Sequence variants of a minibinder against a Flavobacterium glutaredoxin family protein

The target is a glutaredoxin family protein from Flavobacterium, with the sequence: MKKLNTLLLFLMLCLGQLLSAQQNEAKTMAAPEKKVMIVYGSDECHHCTDTKKYLKENNIEFVFYDIDKNPQALQEMLSKLKKANISANNLSIPVIDIQGVIFTNNIPFEEFLKKLN

Its site combines helices and loops, and is addressed by a 68-residue minibinder that starts as: GPSALSAHSLLGFLIRRVERAFRNGDVEAVRDLDRMFREHDDEPEARRVFDRLARENPELAEAARAAQ

Structure prediction before any mutation:
């Protein structure tokens, strides 16, 4: 009887570890959990390259998605804007996602950068 | 000028991407843009440019629809 209970405990622990690993993958892609900053932009965009420079100089970790070269990234950005009820009309790139909160470059650029600290 | 405004404008970026796809005869890019505009209908000006270029390039537009 104790051996059967020990096996059930190991199975439950293995299932817990597997679920945690899958949750971590989902968090990396879409979950608003940590300060995972996603920058949607283009290297042909001066504000986008200045944003990357600012983040690097301030030691802020981020993931950059080039929406010109990566069609899935463009669609993800547009879907997130739609979910946040943010119009893409007159919107400037880059668009930033911090833990599911969308920040747009629709204010003076230095004010926009300050929001990313 | 309009090009400088378009340099970091999402609208300008989308228009340039649409124009490049049609200029290059890139069937897959046109297919992907057509799908995007059907799924995200809140970009009306870029969609109008796409629809105009599709009318001006009917064989490319048909090839892109067939590639869906």
């Amino acid at each position: 009887m104790k051996k059967l209970n020990t096996l059930l405990l190991f199975l439950m622990l293995c299932l817990g570890q597997l679920l945690s690993a899958q949750q971590n993958e989902a968090k990396t892609m879409a979950a608003p959990e940590k300060k995972v900053m996603i920058v949607y932009g283009s290297d042909e965009c001066h504000h986008c390259t200045d944003t990357k420079k600012y983040l690097k100089e301030n030691n802020i970790e981020f993931v950059f998605y080039d929406i010109d070269k990566n069609p899935q990234a463009l669609q993800e950005m547009l879907s997130k804007l739609k979910k946040a009820n943010i119009s893409a009309n007159n919107l400037s790139i880059p668009v930033i996602d911090i833990q599911g909160v969308i920040f747009t470059n629709n204010i003076p650029f230095e004010e926009f950068l300050k929001k990313l600290n | 000028g309009p090009s400088a405004l378009s340099a970091h404008s999402l609208l300008g970026f989308l228009i340039r991407r649409v124009e490049r796809a049609f200029r290059n005869g890139d069937v897959e890019a046109v297919r992907d843009l057509d799908r995007m505009f059907r799924e995200h209908d809140d970009e009306p000006e870029a969609r109008r440019v796409f629809d105009r270029l599709a009318r001006e390039n009917p064989e490319l537009a048909e090839a892109a629809r067939a590639a869906q």

The site includes the target's acidic Glu44 and Asp68, a helical face bearing Leu74, Met77 and Leu78, and a loop running through Ala88, Leu91 and Ile93. All structures and binding outcomes here are computed, not measured. Each design mutates the parent sequence, meaning the best binder so far.

F13D replaces a phenylalanine in the binder's first helix that rests against target Ile67, Asp68 and Leu74. The mutation is predicted to make the binder less sticky, and no reliable pose emerges. Burying a carboxylate beside target Asp68 probably adds repulsion to the loss of packing.

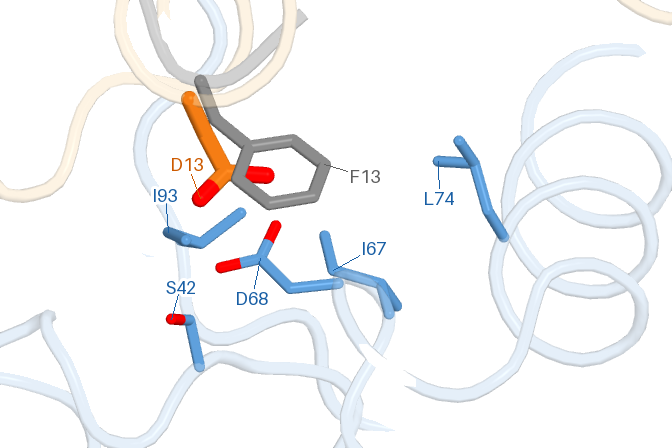
F13D near target Ile67, Asp68 and Leu74, with the old side chain gray, the new one orange and target residues blue. Here and below, any dashes link polar atoms that lie close in one sampled model; some don't hold up in repeat predictions, and the text doesn't count them.

L10S/F13W/L14F alters the same phenylalanine and two nearby leucines. Binder Leu10 contacts target Met77, Ala88 and Leu91, sharing a backbone hydrogen bond with the last, while Leu14 meets target Leu74. The complex is expected to form less readily. Its geometry is uncertain, and no single mutation can be blamed.

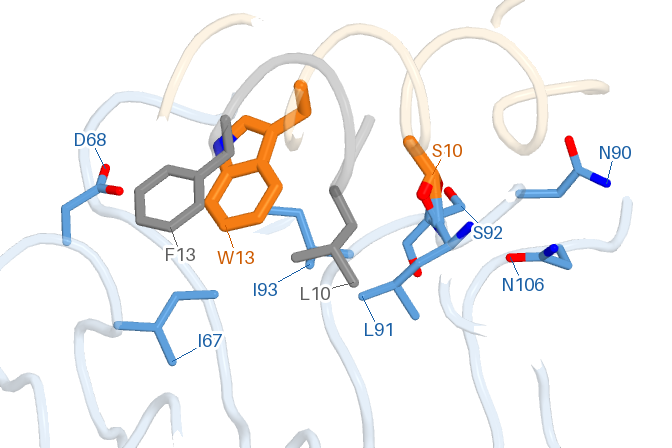
L10S and F13W near target Ile67, Asp68, Leu91 and Ile93.

R20H removes a first-helix arginine that forms a salt bridge with target Asp68. In the prediction, it appears neutral. The histidine makes no lasting contact, suggesting that the bridge contributes little.

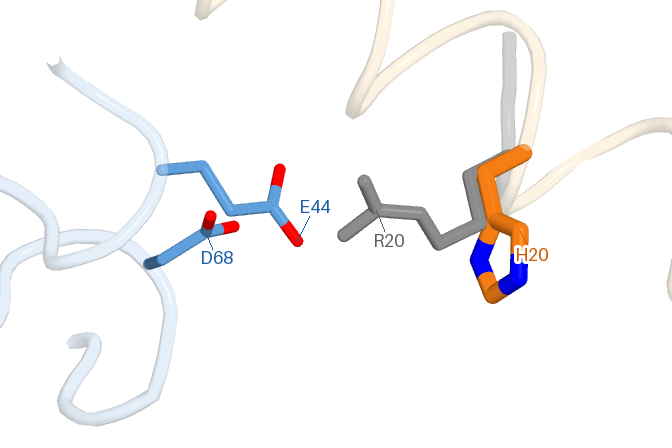
R20H with target Glu44 and Asp68.

R20K/D32W/E39Q changes that arginine and two acids in the second helix, which graze target Pro71 (Asp32) and target Gln75 and Lys82 (Glu39). Predicted binding holds steady. The lysine loses the bridge, the tryptophan covers target Pro71, Gln72 and Gln75, and the glutamine hydrogen-bonds to target Gln75 and, through a backbone contact, Lys82. Added contacts need not improve a design.

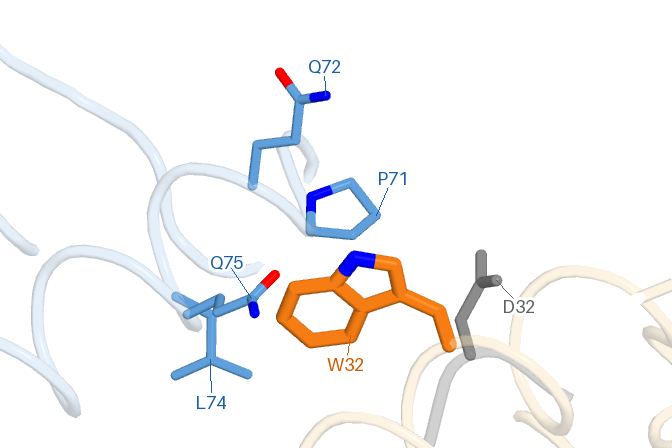
D32W with target Pro71, Gln72 and Gln75.

R20K alone keeps a positive charge at the position bridging to target Asp68. The modelled binder is no more or less sticky. Lysine again finds no steady partner, supporting the view that this bridge is dispensable.

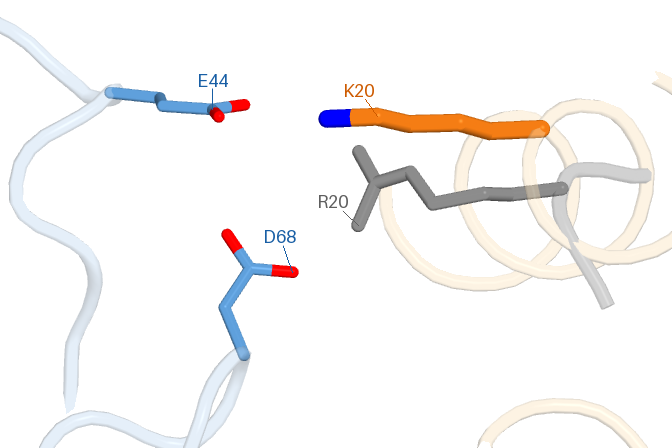
R20K with target Glu44 and Asp68.

A7S/F13R/R17L changes binder Ala7, a loop residue brushing target Cys45; Phe13, against target Ile67, Asp68 and Leu74; and Arg17, which touches target Leu74 and hydrogen-bonds to the Ile67 backbone. The complex is predicted to form far more readily, and this becomes the parent sequence. The serine bonds to the backbone of target His46. The new arginine forms salt bridges with target Glu44 and Asp68 and lies against Ile93, while the leucine meets target Asp68 and binder Arg20 loses its bridge. Charge complementarity at position 13 is a plausible cause, although the three mutations are not separated.

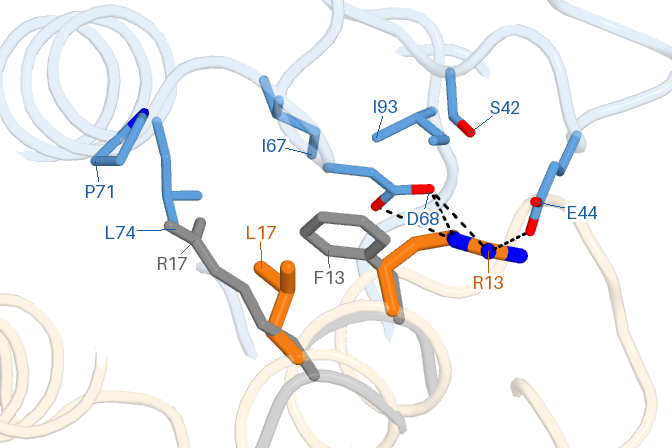
F13R and R17L with target Glu44, Asp68, Leu74 and Ile93.

S7Y/R13Y/D32I replaces the newly bonded serine and arginine, along with binder Asp32 at the fringe of target Pro71 and Gln75. It appears to compromise predicted binding severely. Binder Tyr7 only skims target Cys45, and Tyr13 contacts target Ser42, Ile67, Asp68 and Ile93 without offering a charge. New packing by the isoleucine and a bridge from binder Arg16 to target Asp68 seemingly cannot replace the lost polar interactions.

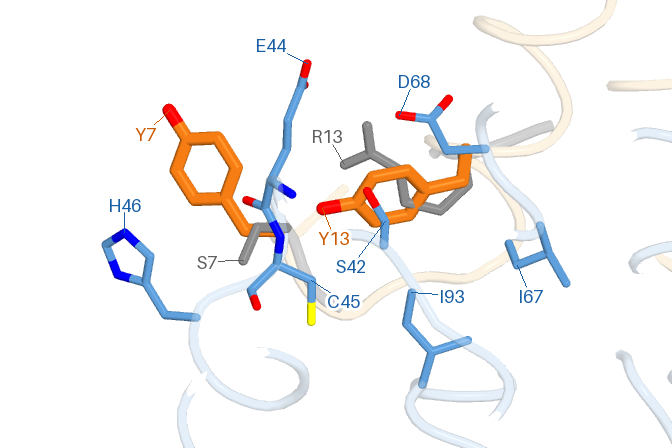
R13Y and S7Y with target Glu44, Cys45, His46 and Asp68.

L11R alters a first-helix leucine with no steady target contact. Computed binding deteriorates. The arginine finds no partner either, but the binder shifts, separating its His8 from target His47 and Ile93 and its Leu10 from target Met77. The leucine may support the binding geometry indirectly.

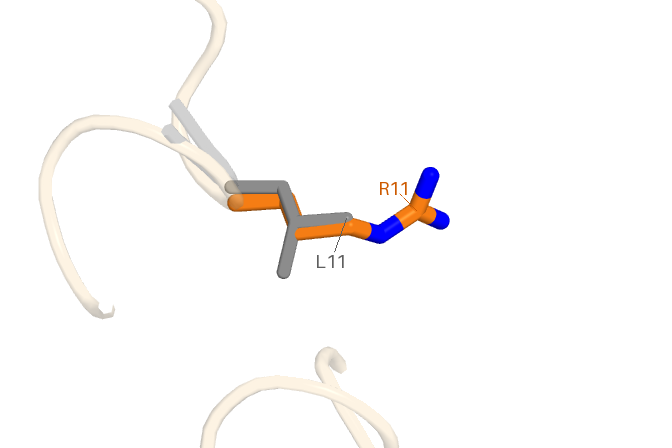
L11R, with the old binder laid onto the new pose and no target residue close enough to draw.

M36I changes a second-helix methionine lying against target Leu74, Gln75 and Leu78. The binder is predicted to be stickier, and the mutation is carried forward. Isoleucine keeps the Leu74 and Gln75 contacts, binder Glu39 replaces His40 in hydrogen-bonding to target Gln75, and binder Asp42 bonds to the backbone of target Ala88. The shorter, branched side chain may let this region seat better.

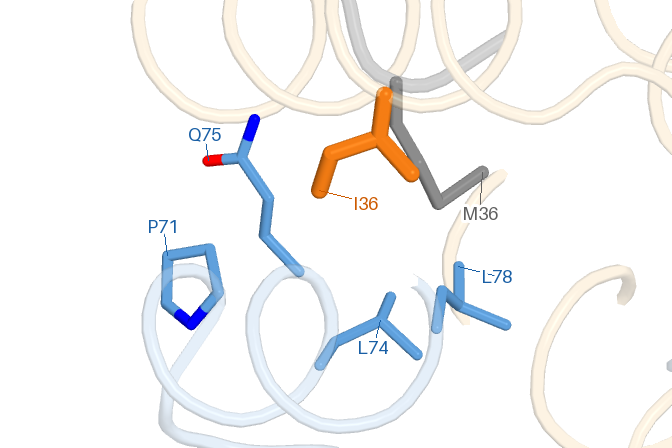
M36I with target Leu74, Gln75 and Leu78.

D42Q replaces the loop aspartate bonded to the backbone of target Ala88. The modelled complex forms about as readily. Glutamine only brushes target Ala88 and Asn89, while binder Ser7 gains contact with target Cys45, so that hydrogen bond seems inessential.

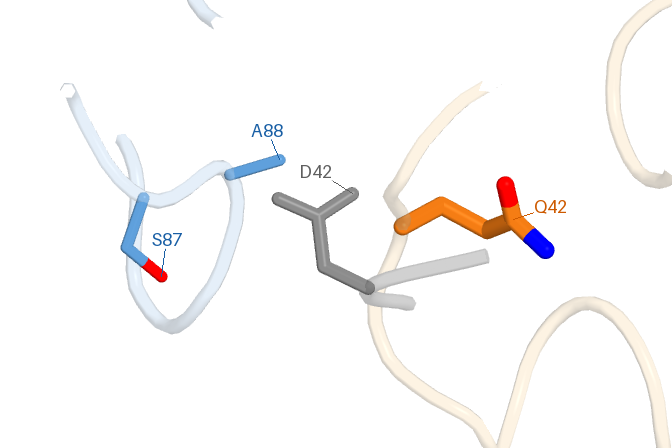
D42Q with target Ser87 and Ala88.

R20E reverses the charge of a residue now only marginally touching target Glu44 and Asp68. The computed effect appears neutral. The glutamate has no stable contact, and binder Arg13 loses its bridge to target Glu44 while keeping Asp68, which may be its more important partner.

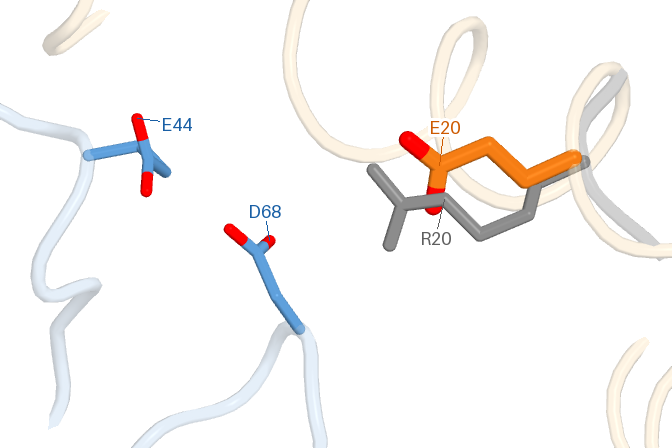
R20E with target Glu44 and Asp68.

H8Y/S9K/R13E changes binder His8, which contacts target His47 and pairs backbones with Ile93; Ser9, which grazes target Leu91; and Arg13, which bridges both target acids. Predicted binding deteriorates sharply, and the binder cannot be placed reliably. Repulsion between the glutamate and the target's acids would agree with F13D, though the other mutations may contribute.

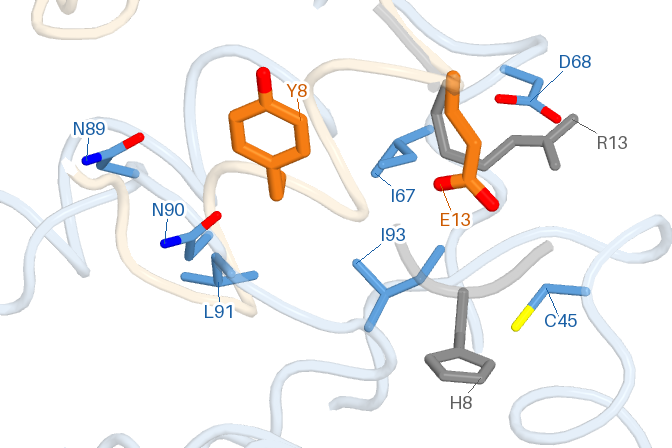
R13E and H8Y, laid onto the earlier design's pose, near target Cys45, Asp68 and Ile93.

E43L replaces a loop glutamate resting on target Ala88. It renders the modelled binder stickier and joins the parent sequence. Leucine reaches target Leu78 as well as Ala88, and binder Asp42 pairs backbones with target Asn89. A nonpolar side chain probably suits this greasy patch, and the gain comes even though binder Arg13 lets go of target Glu44.

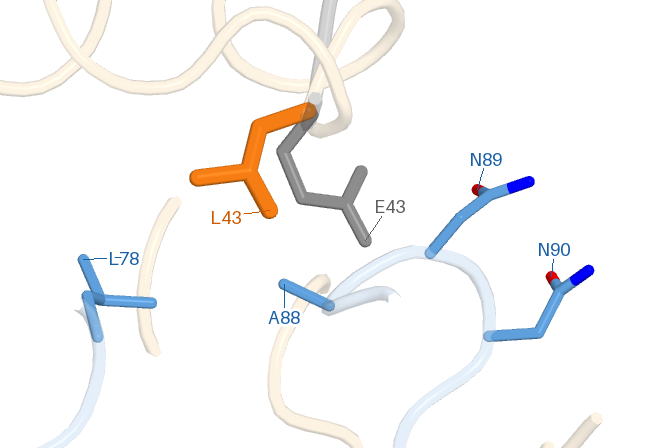
E43L with target Leu78, Ala88 and Asn89.

S7H/L17R/D42S changes the serine at target Cys45 and His46, the leucine on target Asp68, and the aspartate bonded to target Ala88 and Asn89. The complex is expected to form far less readily. The histidine bonds to the backbone of target Glu44 instead of His46, the arginine bonds to that of Ile67, and the new serine makes only glancing contact. Because D42Q was tolerated earlier, positions 7 and 17 are the likelier causes, but neither is isolated.

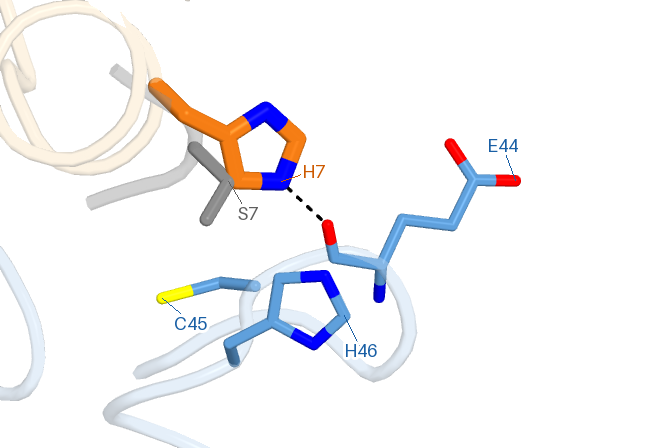
S7H with target Glu44, Cys45 and His46.

S3P/H8S/R38E changes two binder residues without steady contacts, plus the histidine on target His47 and Ile93. By prediction, the combination appears neutral. The serine loses target His47 but keeps the packing and backbone bond with Ile93, suggesting that the main chain matters more here than the ring.

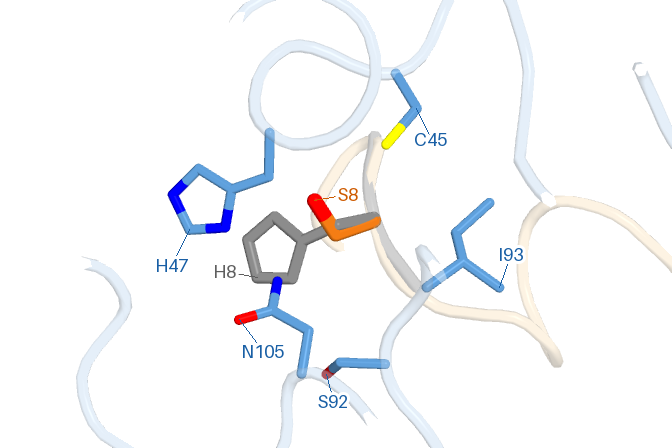
H8S with target His47, Ser92 and Ile93.

L10K/H40T/D42W replaces the leucine on target Met77 and Leu91, a loop histidine on target Leu78, and the aspartate at target Ala88 and Asn89. Modelled binding deteriorates greatly. The pose shifts, with the threonine still on target Leu78 and the tryptophan against target Leu74, Leu78, Ala88 and Leu91. The lysine bonds to the backbone of target Leu91 without the former packing, and binder Ser7 and His8 lose target Cys45, His46 and His47. Both charge at a nonpolar position and added bulk could be responsible.

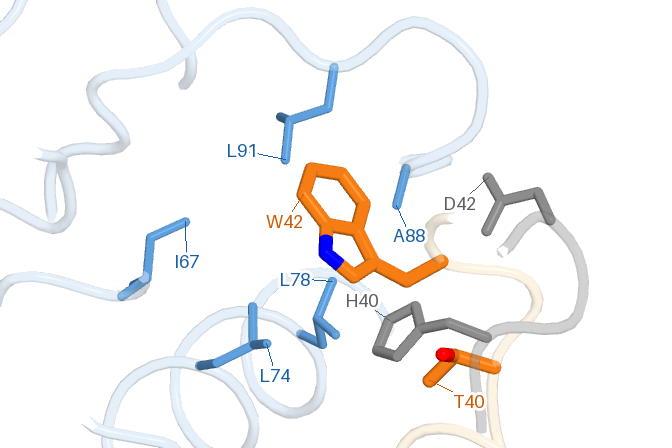
D42W and H40T, with the old binder laid onto the new pose, near target Leu74, Leu78, Ala88 and Leu91.

The best design carries A7S/F13R/R17L/M36I/E43L, has a confidently predicted interface and ranks far above the start: GPSALSSHSLLGRLIRLVERAFRNGDVEAVRDLDRIFREHDDLPEARRVFDRLARENPELAEAARAAQ

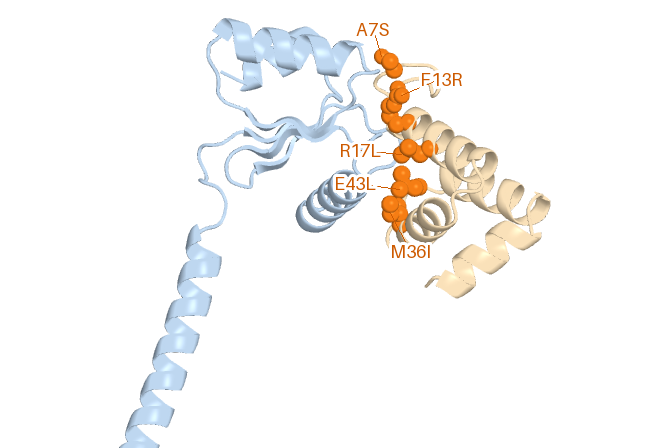
The final complex, with the target pale blue, the binder pale orange and side chains that differ from the start as orange spheres.

The predictions favor a binder with arginine at position 13 facing target Asp68, together with a small hydrogen-bonding serine at 7 and leucine at 17, a trio supported as a set. They also favor aliphatic side chains along the target's nonpolar surface: Leu10 on target Met77 and Leu91, Leu14 and Ile36 on target Leu74, and Leu43 on target Leu78 and Ala88. Backbone bonds from binder positions 8 and 10 to target Ile93 and Leu91 appear worth preserving, whereas position 20 tolerates varied side chains. The predictions disfavor an acid at 13 and arginine at 11 and, less certainly because the mutations came in groups, polar residues at 10, rings at 7 and tryptophan at 42.